Student: How does a small helical binder grip a site where oily and aromatic side chains lie among polar and charged ones?

Tutor: It has to cover the oily surface without burying charges that lack a partner. Here the target is a CHRD domain-containing protein from Phnomibacter, and the binder has 68 residues. All structures and binding changes discussed are a model's predictions, not observations.

Student: The target's sequence is: MLRWRKYLSVALLGVLLVPSWNCKKAIENAQEDFVVSLITNNLWVITLYSENGTDQTALFNGYDFKFNKDLTVYGRIAGQPDAAGTWKGDAAAMTITSAFPNGPAPLSKLTGVWNITRTTLTSVKSTRTENGVVYNLDLQKK

The starting binder is: SEEEEEEARQALKRSQLRALRKELREAEEDYAEIKADVKSQEDKDELQYLSAKMKFLRDVMAAIAAAP

The two are predicted to dock like this:
Amino acid sequence: MLRWRKYLSVALLGVLLVPSWNCKKAIENAQEDFVVSLITNNLWVITLYSENGTDQTALFNGYDFKFNKDLTVYGRIAGQPDAAGTWKGDAAAMTITSAFPNGPAPLSKLTGVWNITRTTLTSVKSTRTENGVVYNLDLQKK
Amino acid sequence: SEEEEEEARQALKRSQLRALRKELREAEEDYAEIKADVKSQEDKDELQYLSAKMKFLRDVMAAIAAAP
């Protein structure tokens, strides 16, 4: 059973089935609902954060992240108030945009547009390039 | 002609719906198999994924069926 490869077929199916502009919005809504359902039903932890290959994952030790259907996200660590941010998924672009505008360091490092490069049932790998710096961010279901 | 164009649109629509029904049926079969004997968190995660996939497929099929 090739369980982890199933995520890739959903994204491809959406692209292949948008031949008529009359149903494009309904299909885009279905794609967004699908992405929201997958992300918001779980807590997530960071398993990799790097800047130009320099691993800084330890900055996020003890944090988990709760994505909510109202497009809020909370970074949570024991002994601190939950840090509020926002998120937006775009299944057609294969991106997640997040913002922690008032978040404590290190959470401000997560602000930006993240390009999803791989997903499984339990993990997401992503990249961001900004001002010549290449970032990697990997998440795993807790 | 408009008649030939309409026939082509309906043939494409039928072909798309047929492919989606096959995908949906496969997902339903996988769901039922795993649901019958859930043993791990990985199984629970896959049931969650399959449930979302089935809803997605049904919504897309409904959108295509409703298109002119």
């Amino acid at each position: 059973m090739l369980r982890w490869r199933k995520y890739l077929s959903v994204a491809l199916l959406g692209v292949l089935l948008v031949p008529s502009w009359n149903c494009k919005k309904a299909i885009e809504n279905a794609q967004e609902d699908f992405v929201v359902s997958l992300i918001t039903n779980n807590l997530w932890v960071i398993t990799l954060y790097s800047e130009n290959g320099t691993d800084q994952t330890a900055l996020f030790n003890g944090y988990d992240f709760k994505f909510n259907k109202d497009l809020t996200v909370y970074g949570r660590i024991a002994g601190q108030p939950d840090a509020a941010g926002t998120w937006k998924g775009d299944a057609a672009a294969m991106t997640i945009t997040s913002a922690f505008p008032n978040g404590p360091a290190p959470l401000s490092k997560l602000t930006g547009v993240w390009n999803i490069t791989r997903t499984t049932l339990t993990s997401v790998k992503s990249t961001r390039t900004e001002n010549g710096v290449v970032y990697n961010l990997d998440l795993q279901k807790k | 002609s408009e008649e030939e164009e309409e026939e082509a649109r309906q043939a494409l629509k039928r072909s798309q719906l047929r492919a989606l029904r096959k995908e949906l049926r496969e997902a339903e079969e996988d769901y039922a198999e795993i649901k019958a004997d859930v043993k791990s968190q990985e199984d629970k995660d896959e049931l969650q994924y399959l449930s979302a996939k089935m809803k997605f497929l049904r919504d897309v099929m409904a959108a295509i069926a409703a298109a002119p």

Where does it sit?

Tutor: Mainly its second helix meets the target. Binder Y49 lies against target K6, Y7, L38 and L121, while binder A52, K53 and F56 gather around target F34. This design begins as the current lead.

Student: What does Q16L, in the binder's first helix, do?

Tutor: It comes out far behind in the prediction. The glutamine only grazes target L17, and with leucine the complex has no reliable pose. So light a contact doesn't explain the drop.

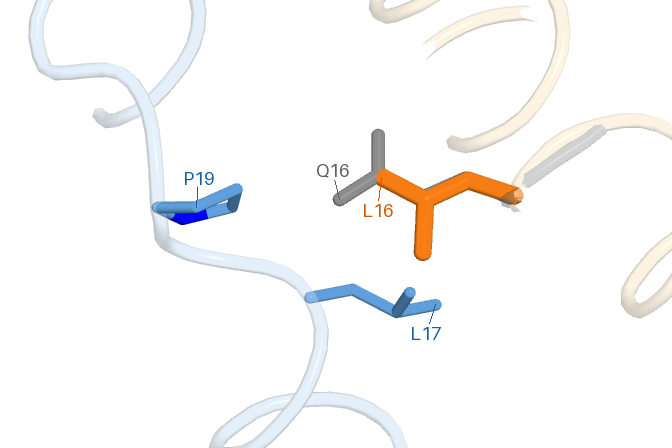
Q16L, overlaid on the earlier pose near target L17 and P19, with the old side chain gray, the new one orange and target residues blue. The close-ups each come from a single predicted structure, whose polar contacts are dashed; only those that persist from model to model count as bonds in the text.

Student: And Q16Y?

Tutor: This variant comes out behind in the prediction. Tyrosine keeps a polar group but adds a bulky ring, and the binder's placement is again uncertain.

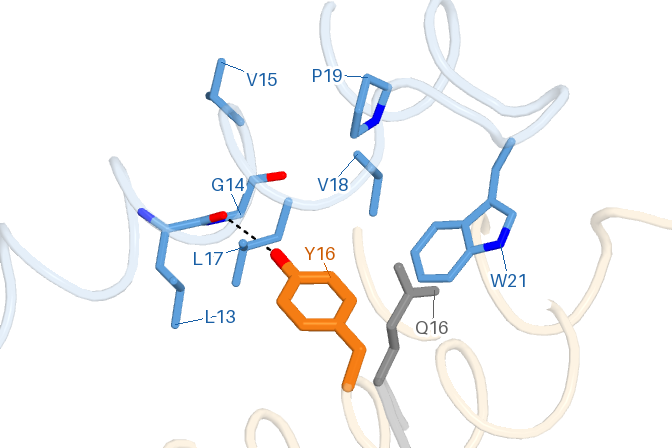
Q16Y with target L13, L17, P19 and W21.

Student: What about Q16F?

Tutor: The prediction puts it far behind, also without a dependable pose. All three replacements are more hydrophobic than glutamine, which this version of the binder may tolerate poorly here.

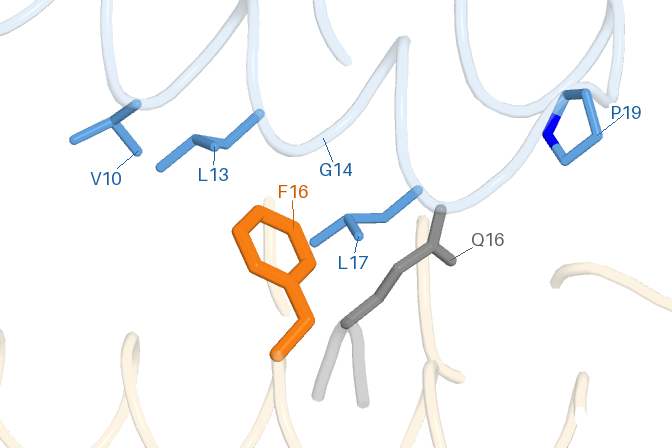
Q16F with target V10, L13, L17 and P19.

Student: How does E42R, in the binder's second helix, fare?

Tutor: It comes out about level in the prediction. Glutamate brushes target R3, whereas arginine brushes target L2. Elsewhere binder E23 picks up target L12, and binder Y49 loses target K6. Charge seems to matter little at this fringe position.

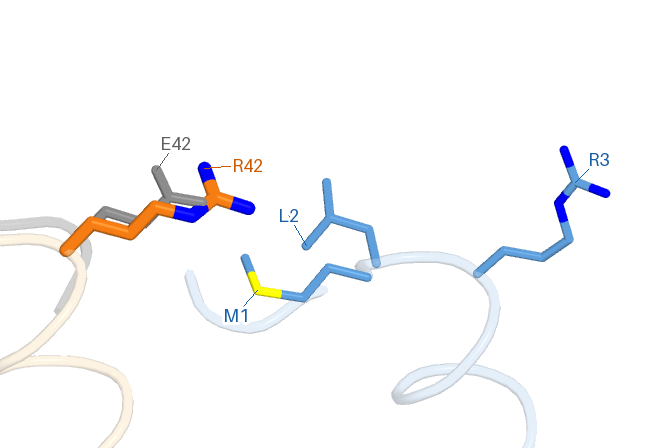
E42R beside target M1, L2 and R3.

Student: What happens with K53Y?

Tutor: It comes out ahead in the prediction and becomes the current lead. Lysine rests against target F34 alone, while tyrosine also reaches target Y7, V10 and A11. A broad ring probably suits this oily patch better than a flexible chain with a charged tip. Binder Y49 loses target K6, but target K141 gains a salt bridge with binder D45 and a hydrogen bond with binder Q48.

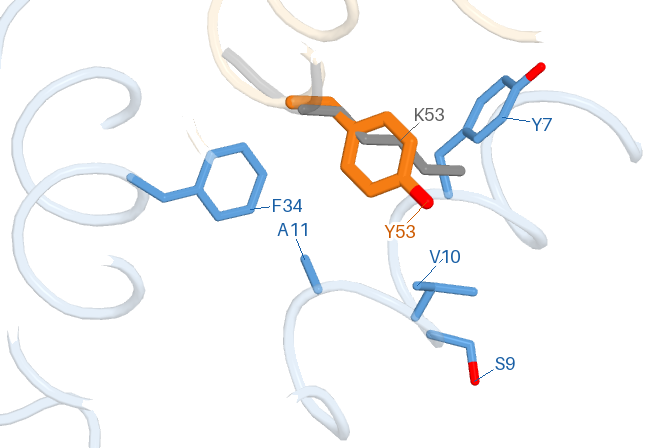
K53Y among target Y7, V10, A11 and F34.

Student: With Y53 in place, what does Q48R do?

Tutor: In the prediction it falls behind. Glutamine's hydrogen bond to target K141 gives way to an arginine that only skims target N41, plausibly because a positive side chain is a poor partner for lysine. Binder E46 gains target W4, but binder L20 loses target L17 and binder Y53 loses target V10.

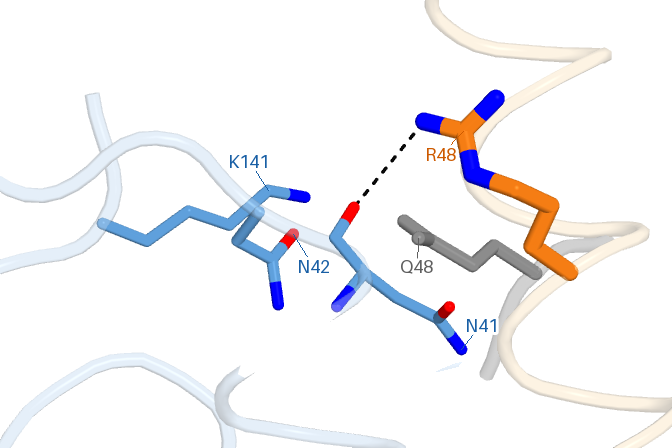
Q48R near target N41, N42 and K141.

Student: And E42R on this lead?

Tutor: Again the prediction shows essentially no difference. The glutamate now has no lasting contact, and arginine merely grazes target L121.

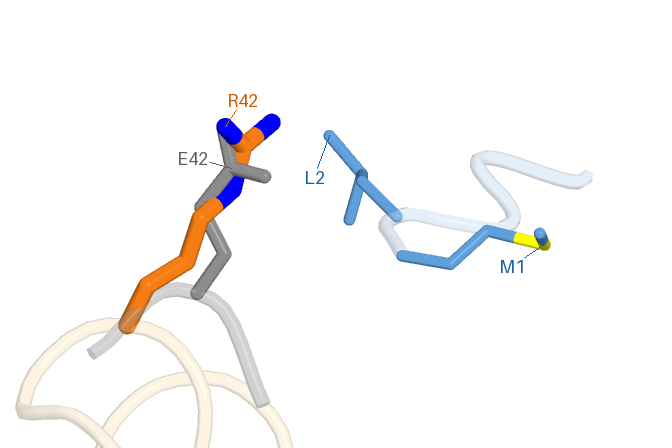
E42R near target M1 and L2.

Student: What about E42I?

Tutor: That variant comes out ahead in the prediction and takes over as the current lead. Where glutamate holds nothing steadily, isoleucine lightly touches target M1 and L121. An uncharged side chain may suit those oily neighbours, though such faint contacts hardly explain the gain. Binder Q48 also shifts its hydrogen bond from target K141 to N42, and binder D45 loses its salt bridge.

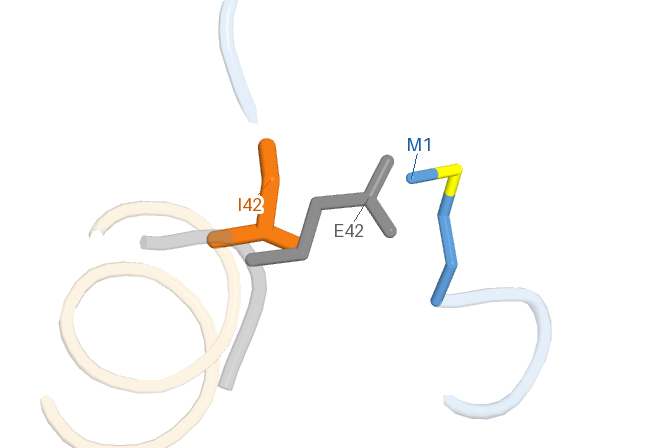
E42I beside target M1.

Student: How do I42E, Y53L and F56L do together?

Tutor: They come out behind in the prediction. Binder position 42 loses its light contacts, and L53 keeps target F34 but not Y7 or V10. Binder L56 keeps target A30, Q31 and F34 while trading A11 for L13, and binder E46 gains target R3. Undoing two earlier gains could account for the result, so F56L can't be judged separately.

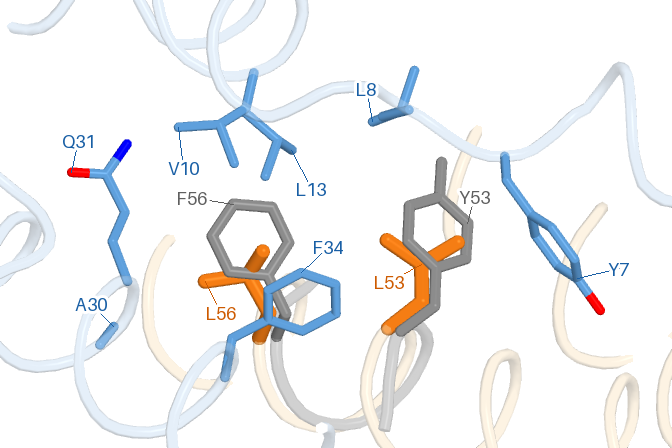
F56L and Y53L with target Y7, V10, L13, A30, Q31 and F34.

Student: What does D45Y do?

Tutor: The prediction leaves it far behind. The aspartate sits against target L121, and with tyrosine no trustworthy pose emerges. The ring may be hard to accommodate in this design, but there are no new contacts to check that against.

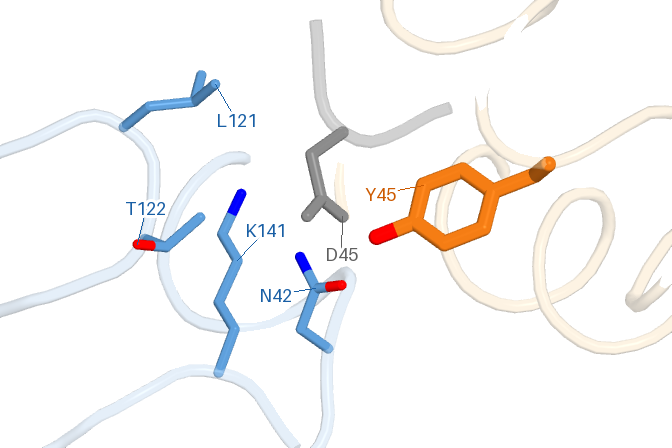
D45Y, overlaid on the earlier pose near target N42, L121, T122 and K141.

Student: And L50D?

Tutor: It comes out far behind in the prediction, with no settled placement. Leucine lies against the ring of target Y7. Aspartate is shorter, charged and less suited to a helix, so it probably sacrifices that packing and is costly to bury.

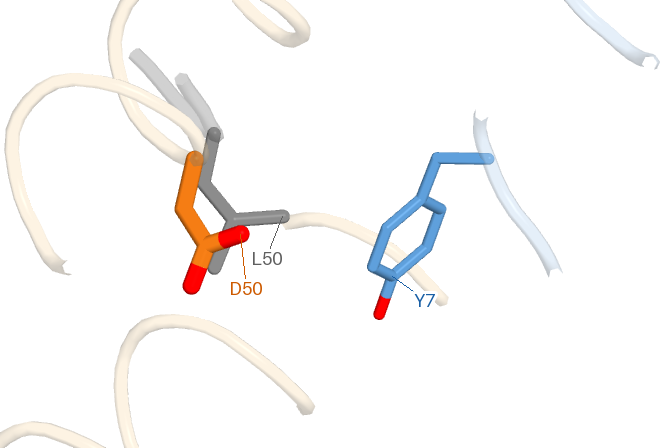
L50D, overlaid on the earlier pose beside target Y7.

Student: What about combining Q16G, Y49H and F56Y?

Tutor: The trio lands far behind in the prediction, and the pose is uncertain. In the current lead, binder Q16 hydrogen-bonds to the backbone of target L17. Binder Y49 covers target Y7, L8, F34, L38 and L121, and binder F56 covers target A11, A30, Q31 and F34. Glycine may loosen the helix, histidine offers less oily surface, and tyrosine may bury a hydroxyl, but the blame can't be divided.

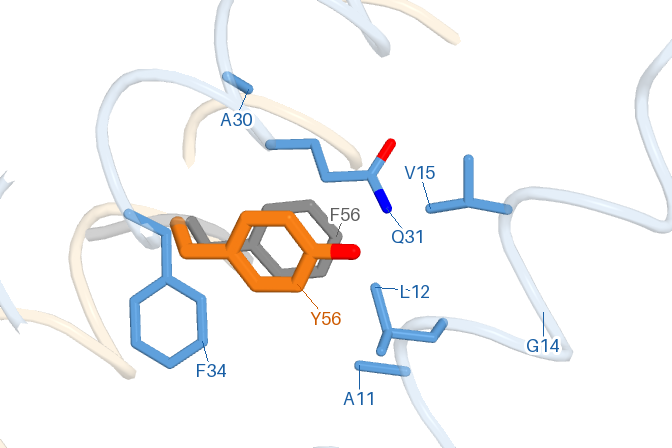
F56Y among target A11, A30, Q31 and F34.

Student: How does A52F fare?

Tutor: It comes out ahead in the prediction, giving a new current lead. Alanine reaches only target F34, whereas phenylalanine extends along that helix to target S37, L38 and N41. The ring seems to fill space that a methyl group leaves empty. Binder Q48 stops packing against target N41 and regains its hydrogen bond to target K141.

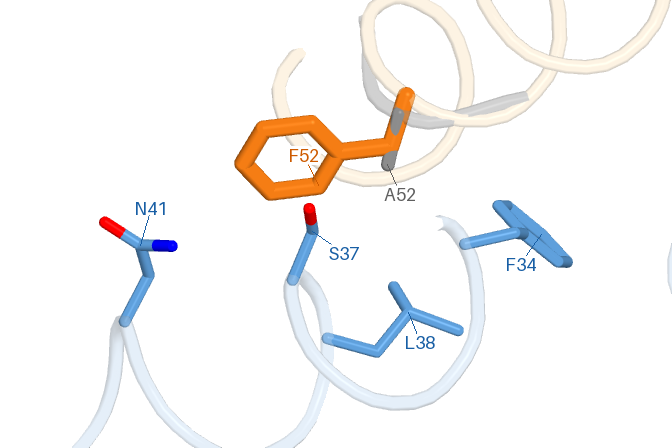
A52F against target F34, S37, L38 and N41.

Student: What does D45Y do with F52 present?

Tutor: Once more it comes out far behind in the prediction. Aspartate here rests against target L121 and T122, and the tyrosine variant again lacks a reliable pose.

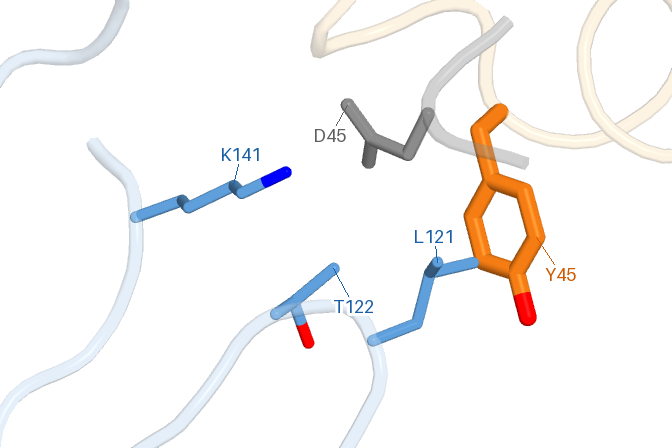
D45Y, overlaid on the earlier pose near target L121, T122 and K141.

Student: And Q16L on this lead?

Tutor: This time it comes out about even in the prediction. Glutamine's hydrogen bond to the backbone of target L17 is exchanged for leucine packing against target L17 and W21, perhaps a fair trade. The stronger predicted interface elsewhere may explain why leucine is now tolerated. The current lead keeps Q16.

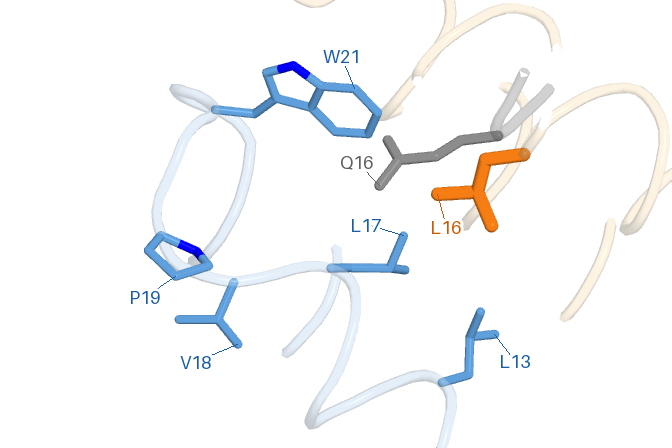
Q16L with target L17, V18, P19 and W21.

Student: What happens with Q16L, E26D and D45Y together?

Tutor: The combination comes out ahead in the prediction and becomes the current lead. Like the aspartate, binder Y45 lies against target L121 and T122, but it also packs against target K141 and hydrogen-bonds to the backbone of target K142. Binder L16 gives up glutamine's hydrogen bond and brushes target V18 and W21, while D26 grazes target Y7 just as E26 does.

Elsewhere, binder Y53 gains a hydrogen bond to the backbone of target Y7, and target V10 passes from Y53 to binder E23. Binder Q48 loses its bond to target K141, and binder F52 loses target L38.

The ring and hydroxyl of Y45 look useful, yet D45Y alone is heavily penalized, Q16L alone is neutral, and E26D is never tested alone. The gain belongs to the set, and the contacts don't reveal why.

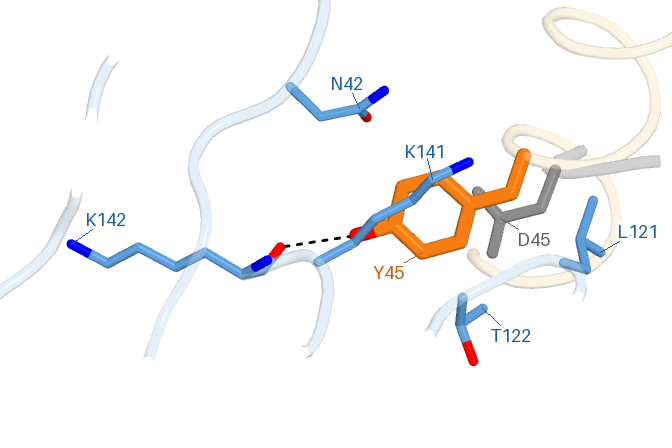
D45Y with target N42, L121, T122, K141 and K142.

Student: From there, what does E46A do?

Tutor: It drops far behind in the prediction, with no dependable pose. The glutamate only skims target L121, so the lost contact doesn't account for so large an effect.

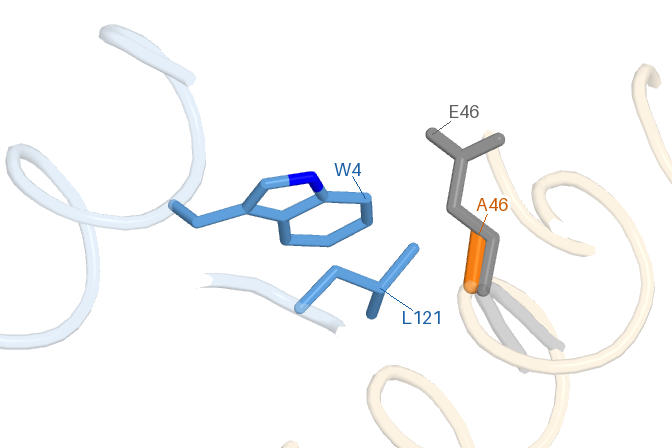
E46A, overlaid on the earlier pose near target W4 and L121.

Student: And R9H, in the binder's first helix?

Tutor: The prediction has it about level, so R9 stays. Both side chains just brush target W21, which suggests that little depends on this contact. Binder Y53 regains target V10 without evident benefit.

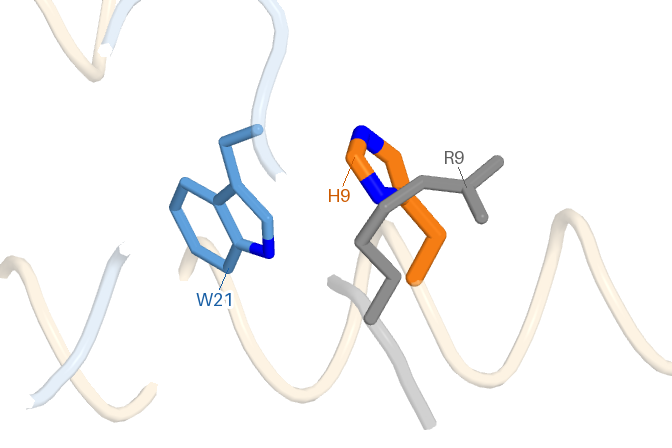
R9H beside target W21.

Student: Which design is best overall?

Tutor: The one carrying Q16L, E26D, E42I, D45Y, A52F and K53Y. It comes out far ahead of the start in the prediction, with a confidently modelled interface.

Its sequence is: SEEEEEEARQALKRSLLRALRKELRDAEEDYAEIKADVKSQIDKYELQYLSFYMKFLRDVMAAIAAAP

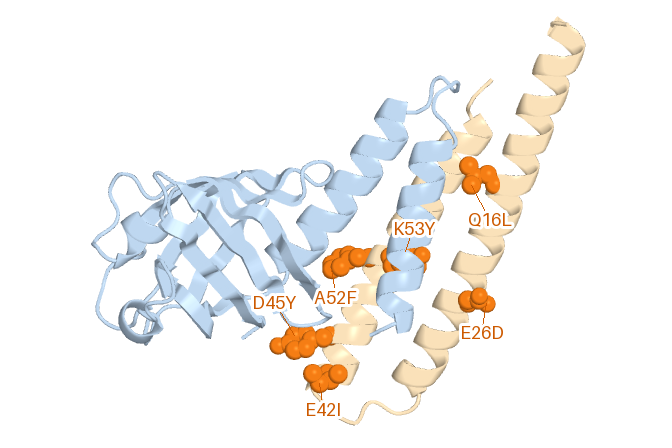
The final complex, with the target pale blue, the binder pale orange and side chains that differ from the start as orange spheres.

Student: So what does this target want from a binder?

Tutor: The predictions favor an aromatic face on the binder's second helix, with Y49, F52, Y53 and F56 surrounding target F34 and binder L50 against target Y7. Positions 52 and 53 give the clearest evidence, since each gains from a ring alone. Oily side chains extend the interface, with binder V60 on target I27 and binder L12 and I64 on target W21.

Around that core they favor polar partners: binder Q48 hydrogen-bonding to target N41 and N42, and binder D30 pairing with target R3 and Y7. Isoleucine is preferred at binder position 42, and tyrosine at 45 only alongside L16 and D26.

They disfavor aspartate at binder position 50, arginine at 48, alanine at 46 and, at least in the starting design, hydrophobic replacements at 16. Variants that alter several core rings at once also fall behind, though other changes accompany them. Even a lightly touching residue can matter, so each change needs judging in the design that will carry it.